# Mutating a minibinder against a 14.7 kDa ribonuclease H-like protein

The target was the 14.7 kDa ribonuclease H-like protein from the Bacteroidota/Chlorobiota group.

Target sequence: MSRIKVYTDGASRGNPGESGIGIIIYNEDGSKLKSWNEYTGTLTNNQAEYRAFLKAIELIRELKLSHKISFVEFFADSQLLVKQMNLEYKVKDAGLKQLFLKAQKDVNSLRIPYKITHIERNLNKEADKLANQGIDNKNII

Starting binder: QEESFEDELYRLMAQRQQQRQAQGAPNGGLTPQELMALEDYPLDDSEAARQRRRQRSPEEYMRPFAN

Modelled complex:
């Protein structure tokens, strides 16, 4: 049984703009369990942040197949996402509300205790690099 | 009346979520009933509807979904 640390970031080149997501997952001993980057198409900044969080839940579900996970610490540099998920901010935007409701459902479906913590951008550099790689690695002609 | 009904609803849900998380519960997020309450929260913004919401507690608002 292990505690894991999950870092997420959504990157957008414009608001809305070309977007990517980055996720990196560590075991509590600091070893890397998973990293992910992905191009998402056109999203707003906040939509990209939620899409990264949702992808992280999918990756955790996959890790459960081969790891016994006792606790999940989520880290994001989006204050809006963190405060909305912790119910400190209301979600008024209809599009973002649908992502928020799905995120609440999906994280609960893991059946693992968790917390979501805001961190400064300079502490989220690897997830940010992965998110930007998702955009940069789309097809180049 | 210094808090709106929506503000009290979010505060109650946040308190319940925090309690579940502090207990290490595997269902530390919003319950299905809480999710339904947020999905179904009326967008009727008339003054009459605002007054009706101010007359109900957040707990009463969520009770029909707990059946």
């Amino acid at each position: 049984m292990s505690r894991i640390k999950v870092y997420t970031d959504g990157a957008s080149r414009g608001n809305p703009g070309e977007s990517g997501i980055g996720i990196i997952i560590y075991n509590e001993d600091g070893s890397k369990l998973k990293s992910w980057n992905e191009y998402t198409g056109t999203l707003t900044n906040n939509q990209a942040e939620y899409r990264a969080f949702l992808k992280a839940i999918e990756l955790i579900r996959e890790l459960k197949l081969s790891h016994k996970i006792s606790f999940v610490e989520f880290f994001a540099d989006s204050q809006l996402l963190v405060k909305q998920m912790n119910l400190e901010y209301k979600v008024k935007d209809a599009g973002l509300k649908q992502l928020f409701l799905k995120a609440q459902k999906d994280v609960n479906s893991l059946r693992i205790p968790y917390k979501i913590t805001h961190i400064e951008r300079n502490l989220n550099k690897e997830a940010d690099k992965l998110a930007n790689q998702g955009i940069d690695n789309k097809n180049i002609i | 009346q210094e808090e709106s009904f929506e503000d009290e609803l979010y505060r109650l849900m946040a308190q319940r979520q925090q309690q579940r998380q502090a207990q290490g519960a595997p269902n530390g997020g919003l319950t299905p009933q809480e999710l339904m309450a947020l999905e179904d929260y009326p967008l009727d913004d008339s003054e009459a509807a605002r007054q009706r919401r101010r007359q109900r507690s957040p707990e009463e608002y969520m009770r029909p979904f707990a059946n």

All structures and binding effects described here were computed, and none was measured.

## M13V and G28D

The mutant combining M13V in helix 1 with G28D in the following loop was disfavored by the calculation. Neither it nor the starting binder could be placed reliably on the target, so contacts offered no explanation. The starting binder remained the template, the design on which further mutations were made.

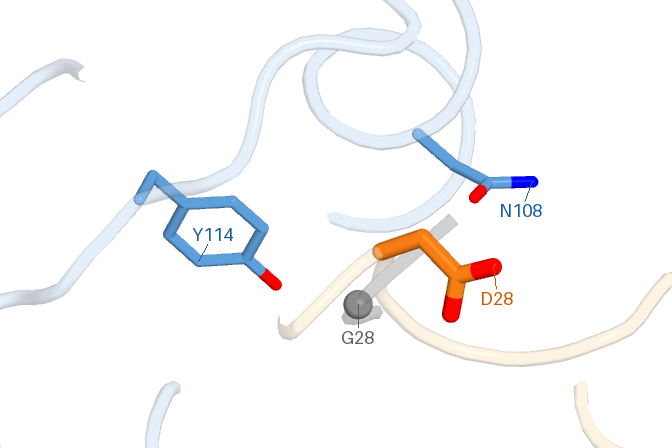
G28D near target N108 and Y114, with the old side chain in gray, the new one in orange and target residues in blue. Throughout, dashed lines are the polar contacts of just the one model drawn; the discussion ignores those that don't recur across predictions.

## M13L and Q15E

M13L and Q15E, both in helix 1, together outperformed the template in silico. The binder now had a credible position, with L13 grazing target L87 and E15 making no lasting contact. Leucine suits a hydrophobic neighbor, but neither mutation could be credited alone. This mutant became the template.

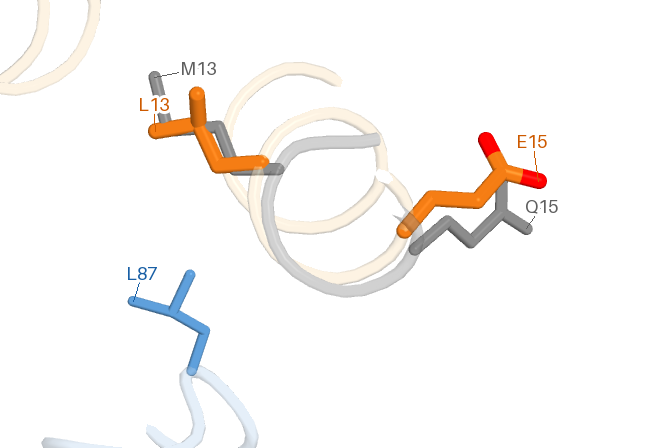
M13L and Q15E with target L87.

## L35F and P42D

Pairing L35F with P42D in helix 2 left predicted binding about the same. L35 had rested against target Q104 and K105, and P42 had brushed K97. The binder moved to a different pose in which neither replacement held a contact. The template was retained.

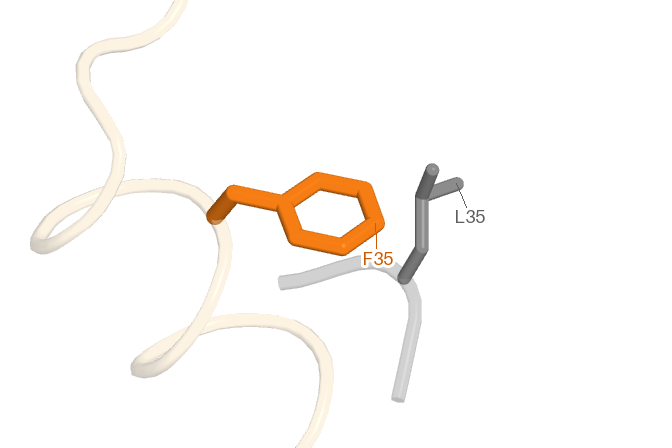
L35F, with the old binder overlaid on the new pose.

## L12A

The calculation was indifferent to L12A in helix 1. Neither side chain engaged the target, which probably explained why shortening it mattered little. L12 stayed.

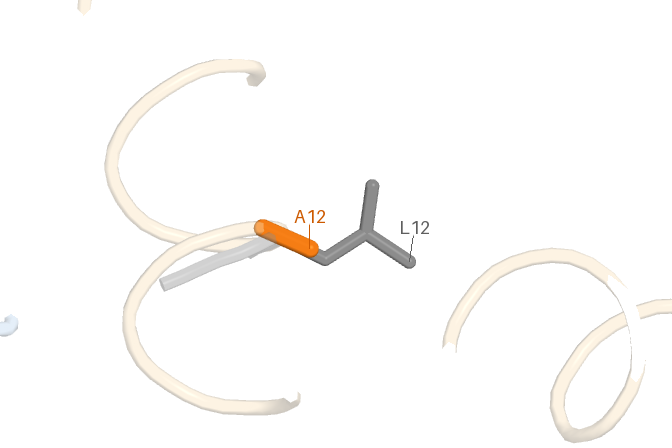
L12A, with no target residue close enough to show.

## P26M

The loop mutation P26M performed on a par with the template in silico. P26 had lain against target R111 and shared a backbone-to-backbone hydrogen bond with I112. M26 kept neither contact, but the binder adopted another pose, so this said little about their worth in the original one. Proline was kept.

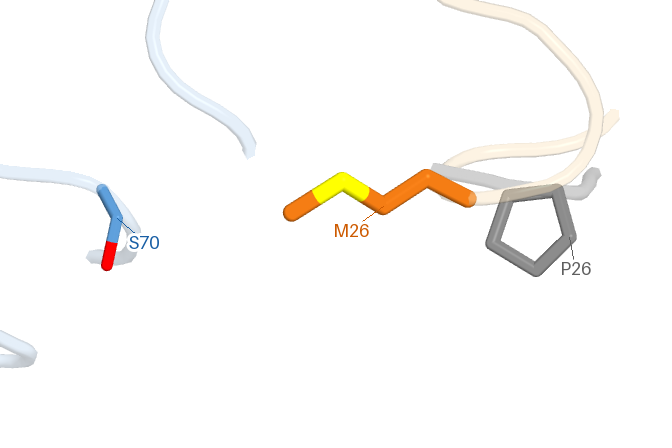
P26M near target S70, with the old binder overlaid on the new pose.

## P32E

P32E, in helix 2, made no appreciable difference to predicted stability and was not adopted. Like the proline, the glutamate formed no persistent contact with the target.

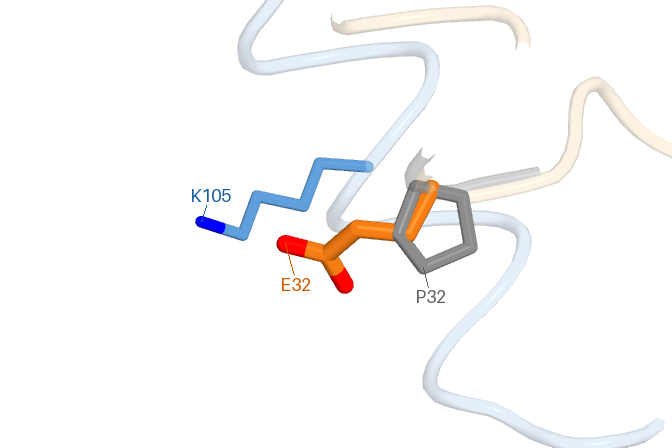
P32E near target K105.

## G28H

G28H was predicted to destabilize the complex and was discarded. The loop glycine had lightly touched target N108 and Y114, whereas the mutant could not be docked with confidence. The loop may need glycine's small size or backbone freedom here, which would also fit the earlier mutant containing G28D.

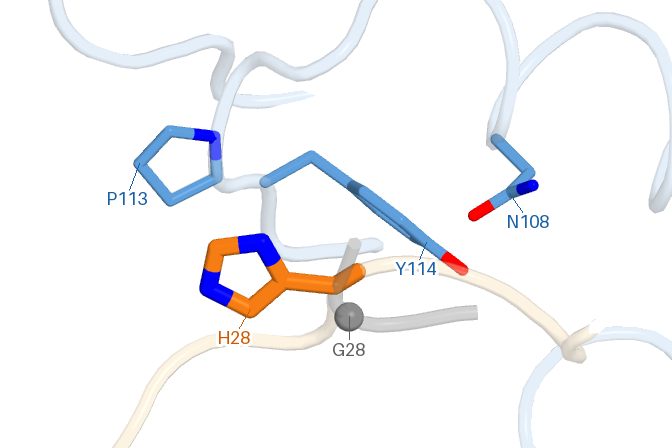
G28H with target N108, P113 and Y114.

## L30K

The calculation strongly disfavored L30K, another loop mutation. L30 had nestled against target L87 and Q104 while its backbone hydrogen-bonded to N108. With lysine, no reliable pose remained. A charged group was probably a poor substitute for leucine's hydrophobic contact, and L30 was retained.

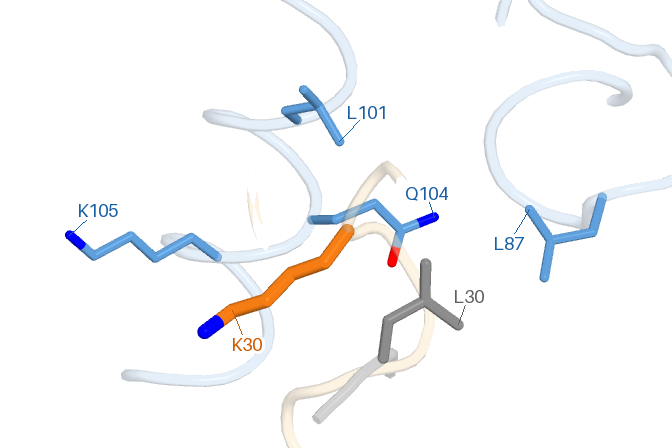
L30K overlaid on the earlier pose, with target L87, L101, Q104 and K105.

## L13M, E15R and D44G

The mutant carrying L13M and E15R in helix 1 and D44G in a loop underperformed badly in silico and was dropped. Its placement became uncertain, although of the original residues only L13 had reached the target, faintly, at L87. Losing two acids and adding an arginine may have suited this lysine-rich surface poorly, but the effects were not separated.

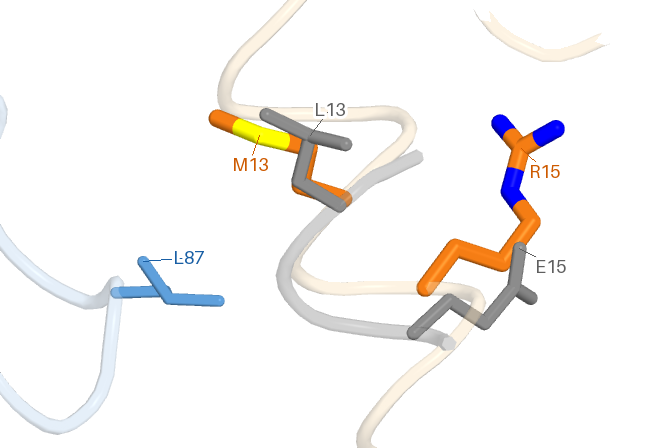
L13M and E15R with target L87.

## N27E and P32E

N27E in the loop, combined with P32E, was neither favored nor disfavored. Where N27 had skimmed target N108 and R111, E27 packed against both and formed a salt bridge with R111, while E32 stayed uninvolved. The cost of stripping water from the charges may have offset the bridge. The template stood.

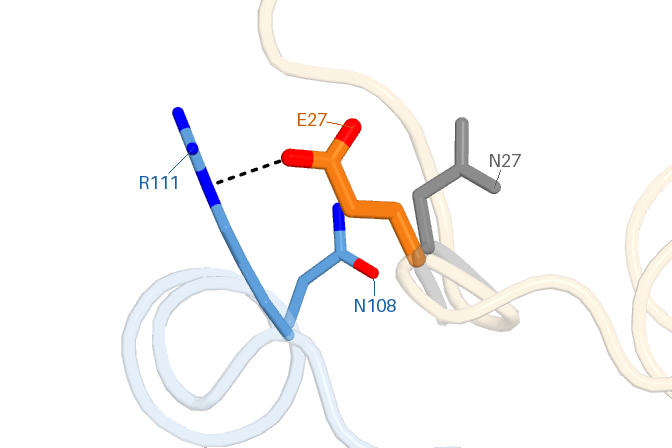
N27E with target N108 and R111.

## E39K

Reversing a charge in helix 2 with E39K left computed binding essentially unchanged. E39 had leaned on target L101, whereas K39 found no steady partner in what was a different pose. The mutation was not carried forward.

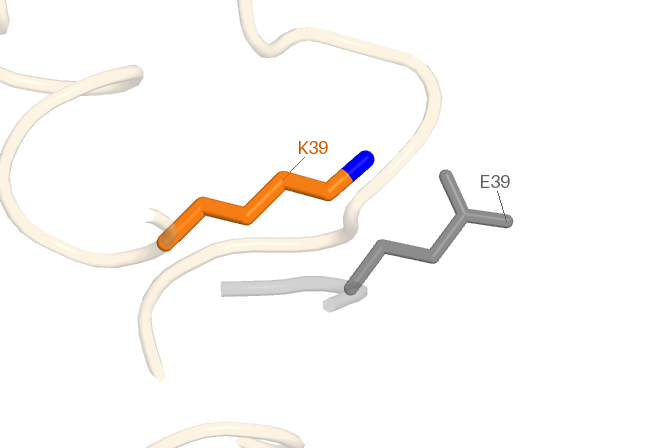
E39K, with the old binder overlaid on the new pose.

## E6L, N27Y and L30M

E6L in helix 1, with N27Y and L30M in the loop, was predicted to destabilize the complex severely. E6 had packed against target K90 and formed a salt bridge with K92, N27 had grazed N108 and R111, and L30 had engaged L87, Q104 and N108. The mutant had no dependable pose and was set aside. Removing the acid or reshaping the loop contacts could each have been responsible.

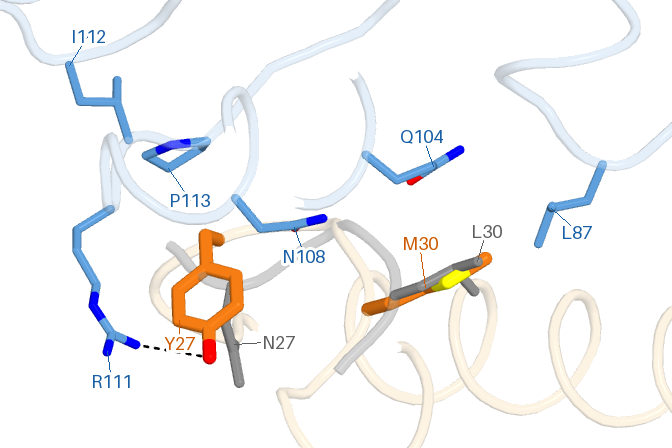
L30M and N27Y with target L87, Q104, N108, R111, I112 and P113.

## G24L

In silico, the loop mutant G24L fell far below the template. G24 had only just reached target P113, and with leucine the binder lost its defined placement. So light a contact hardly explained the result; leucine may have crowded the target or restricted the loop's turn. Glycine stayed.

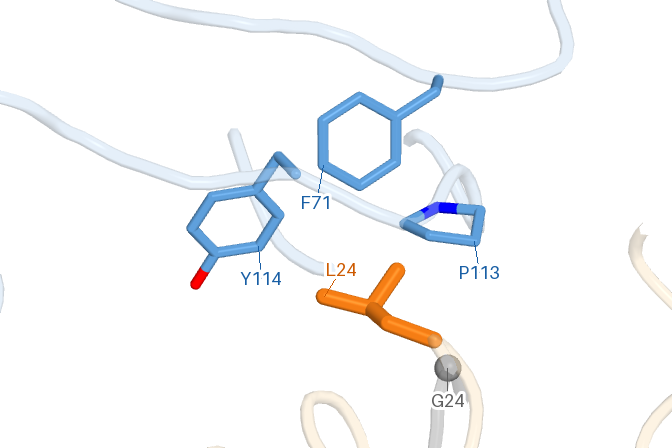
G24L with target F71, P113 and Y114.

## P42L, A48E and P64T

The combination of P42L, A48E and P64T, in helices 2, 3 and 4 respectively, was strongly favored by the calculation and became the template. P42 had merely brushed target K97. L42 packed against K97, F100 and L101 and made a backbone hydrogen bond to K97. Positions 48 and 64 had no stable target contact before or after.

Elsewhere, binder E39 gained a salt bridge with target K105, and binder L43 settled against target L101. Binder L30 lost its packing on target Q104, and the backbones of binder L38 and Y41 gave up their hydrogen bonds to target K97. Leucine covering a hydrophobic patch was the likeliest source of the gain, though P42L was never tested alone.

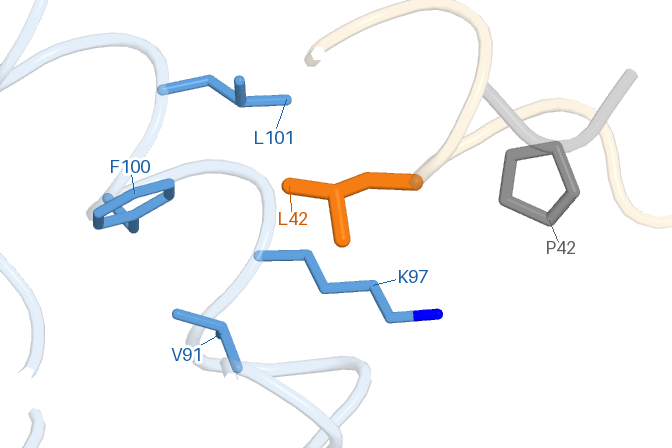
P42L with target V91, K97, F100 and L101, the old binder overlaid on the new pose.

## M62I

M62I, in helix 4, was predicted to stabilize the complex and was carried into the template. Neither residue made steady contact with the target, so the interface did not account for the gain. An effect on the binder's own fold was possible.

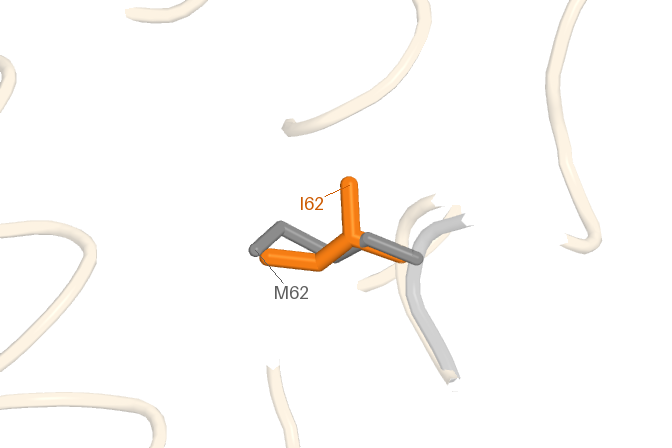
M62I, with no target residue close enough to show.

## Y10M, A14M and E39Y

Y10M and A14M in helix 1, together with E39Y in helix 2, were heavily disfavored by the calculation. Y10 had packed against target L87 and K90 and hydrogen-bonded to the V91 backbone; M10 kept only L87. M14 added target E88 to alanine's contact with L87. Y39 still touched target L101 but could not replace the salt bridge to K105.

Binder E6 also lost its hold on target K90 and K92, and binder L42 its packing on target K97. New contacts, from the binder's G29 backbone to target N108 and from binder L38 to target L101, evidently did not compensate. The lost polar interactions plausibly drove the decline, and the template was kept.

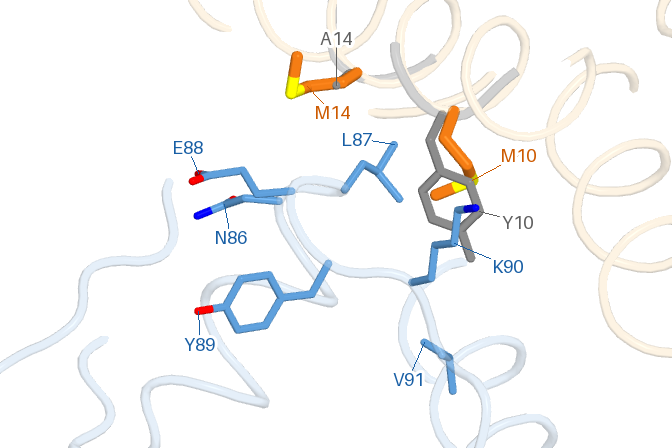
Y10M and A14M with target N86, L87, E88, Y89, K90 and V91.

## L12V

L12V in helix 1 roughly matched the template in silico and was not adopted. Position 12 again made no lasting contact, and binder A14 slipped off target L87 at no evident cost.

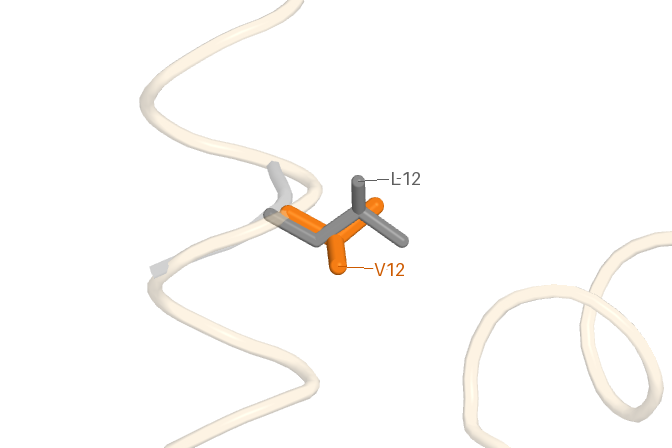
L12V, with no target residue close enough to show.

## The final design and what the target wants

The best design carried M13L, Q15E, P42L, A48E, M62I and P64T. It far outperformed the starting binder in silico and had a confidently predicted interface.

Final binder: QEESFEDELYRLLAERQQQRQAQGAPNGGLTPQELMALEDYLLDDSEEARQRRRQRSPEEYIRTFAN

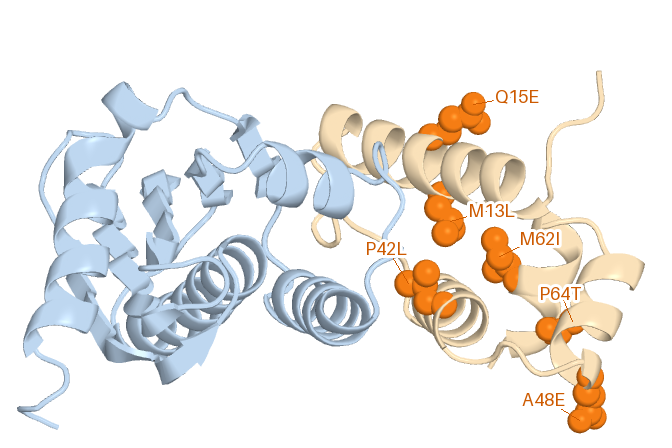
The final complex, with the target in pale blue, the binder in pale orange and side chains that differ from the start as orange spheres.

The predictions favored hydrophobic cover for two parts of the target. Target L87 was met by binder Y10, A14 and L30. The target helix bearing K97, Q98, F100, L101, Q104 and K105 was met by binder leucines 35, 38, 42 and 43, with L42 on the F100 and L101 patch.

Around these patches, the favored design paired acids with the target's lysines: binder E6 with K90 and K92, D7 with K90, and E39 with K105. Hydrogen bonds to the target backbone came from binder Y10 at V91, Q17 at M85 and P26 at I112, while the L30 backbone bonded to target N108. Several of these roles rested on modelled contacts rather than on isolated mutations.

The calculations argued most directly against adding bulk at binder G24 or G28 and against lysine at position 30. Combined mutants also suggested keeping E6, Y10 and L13, and E39 once it paired with target K105. Positions 12 and 32 tolerated the changes tried, and an extra salt bridge from position 27 brought no predicted benefit.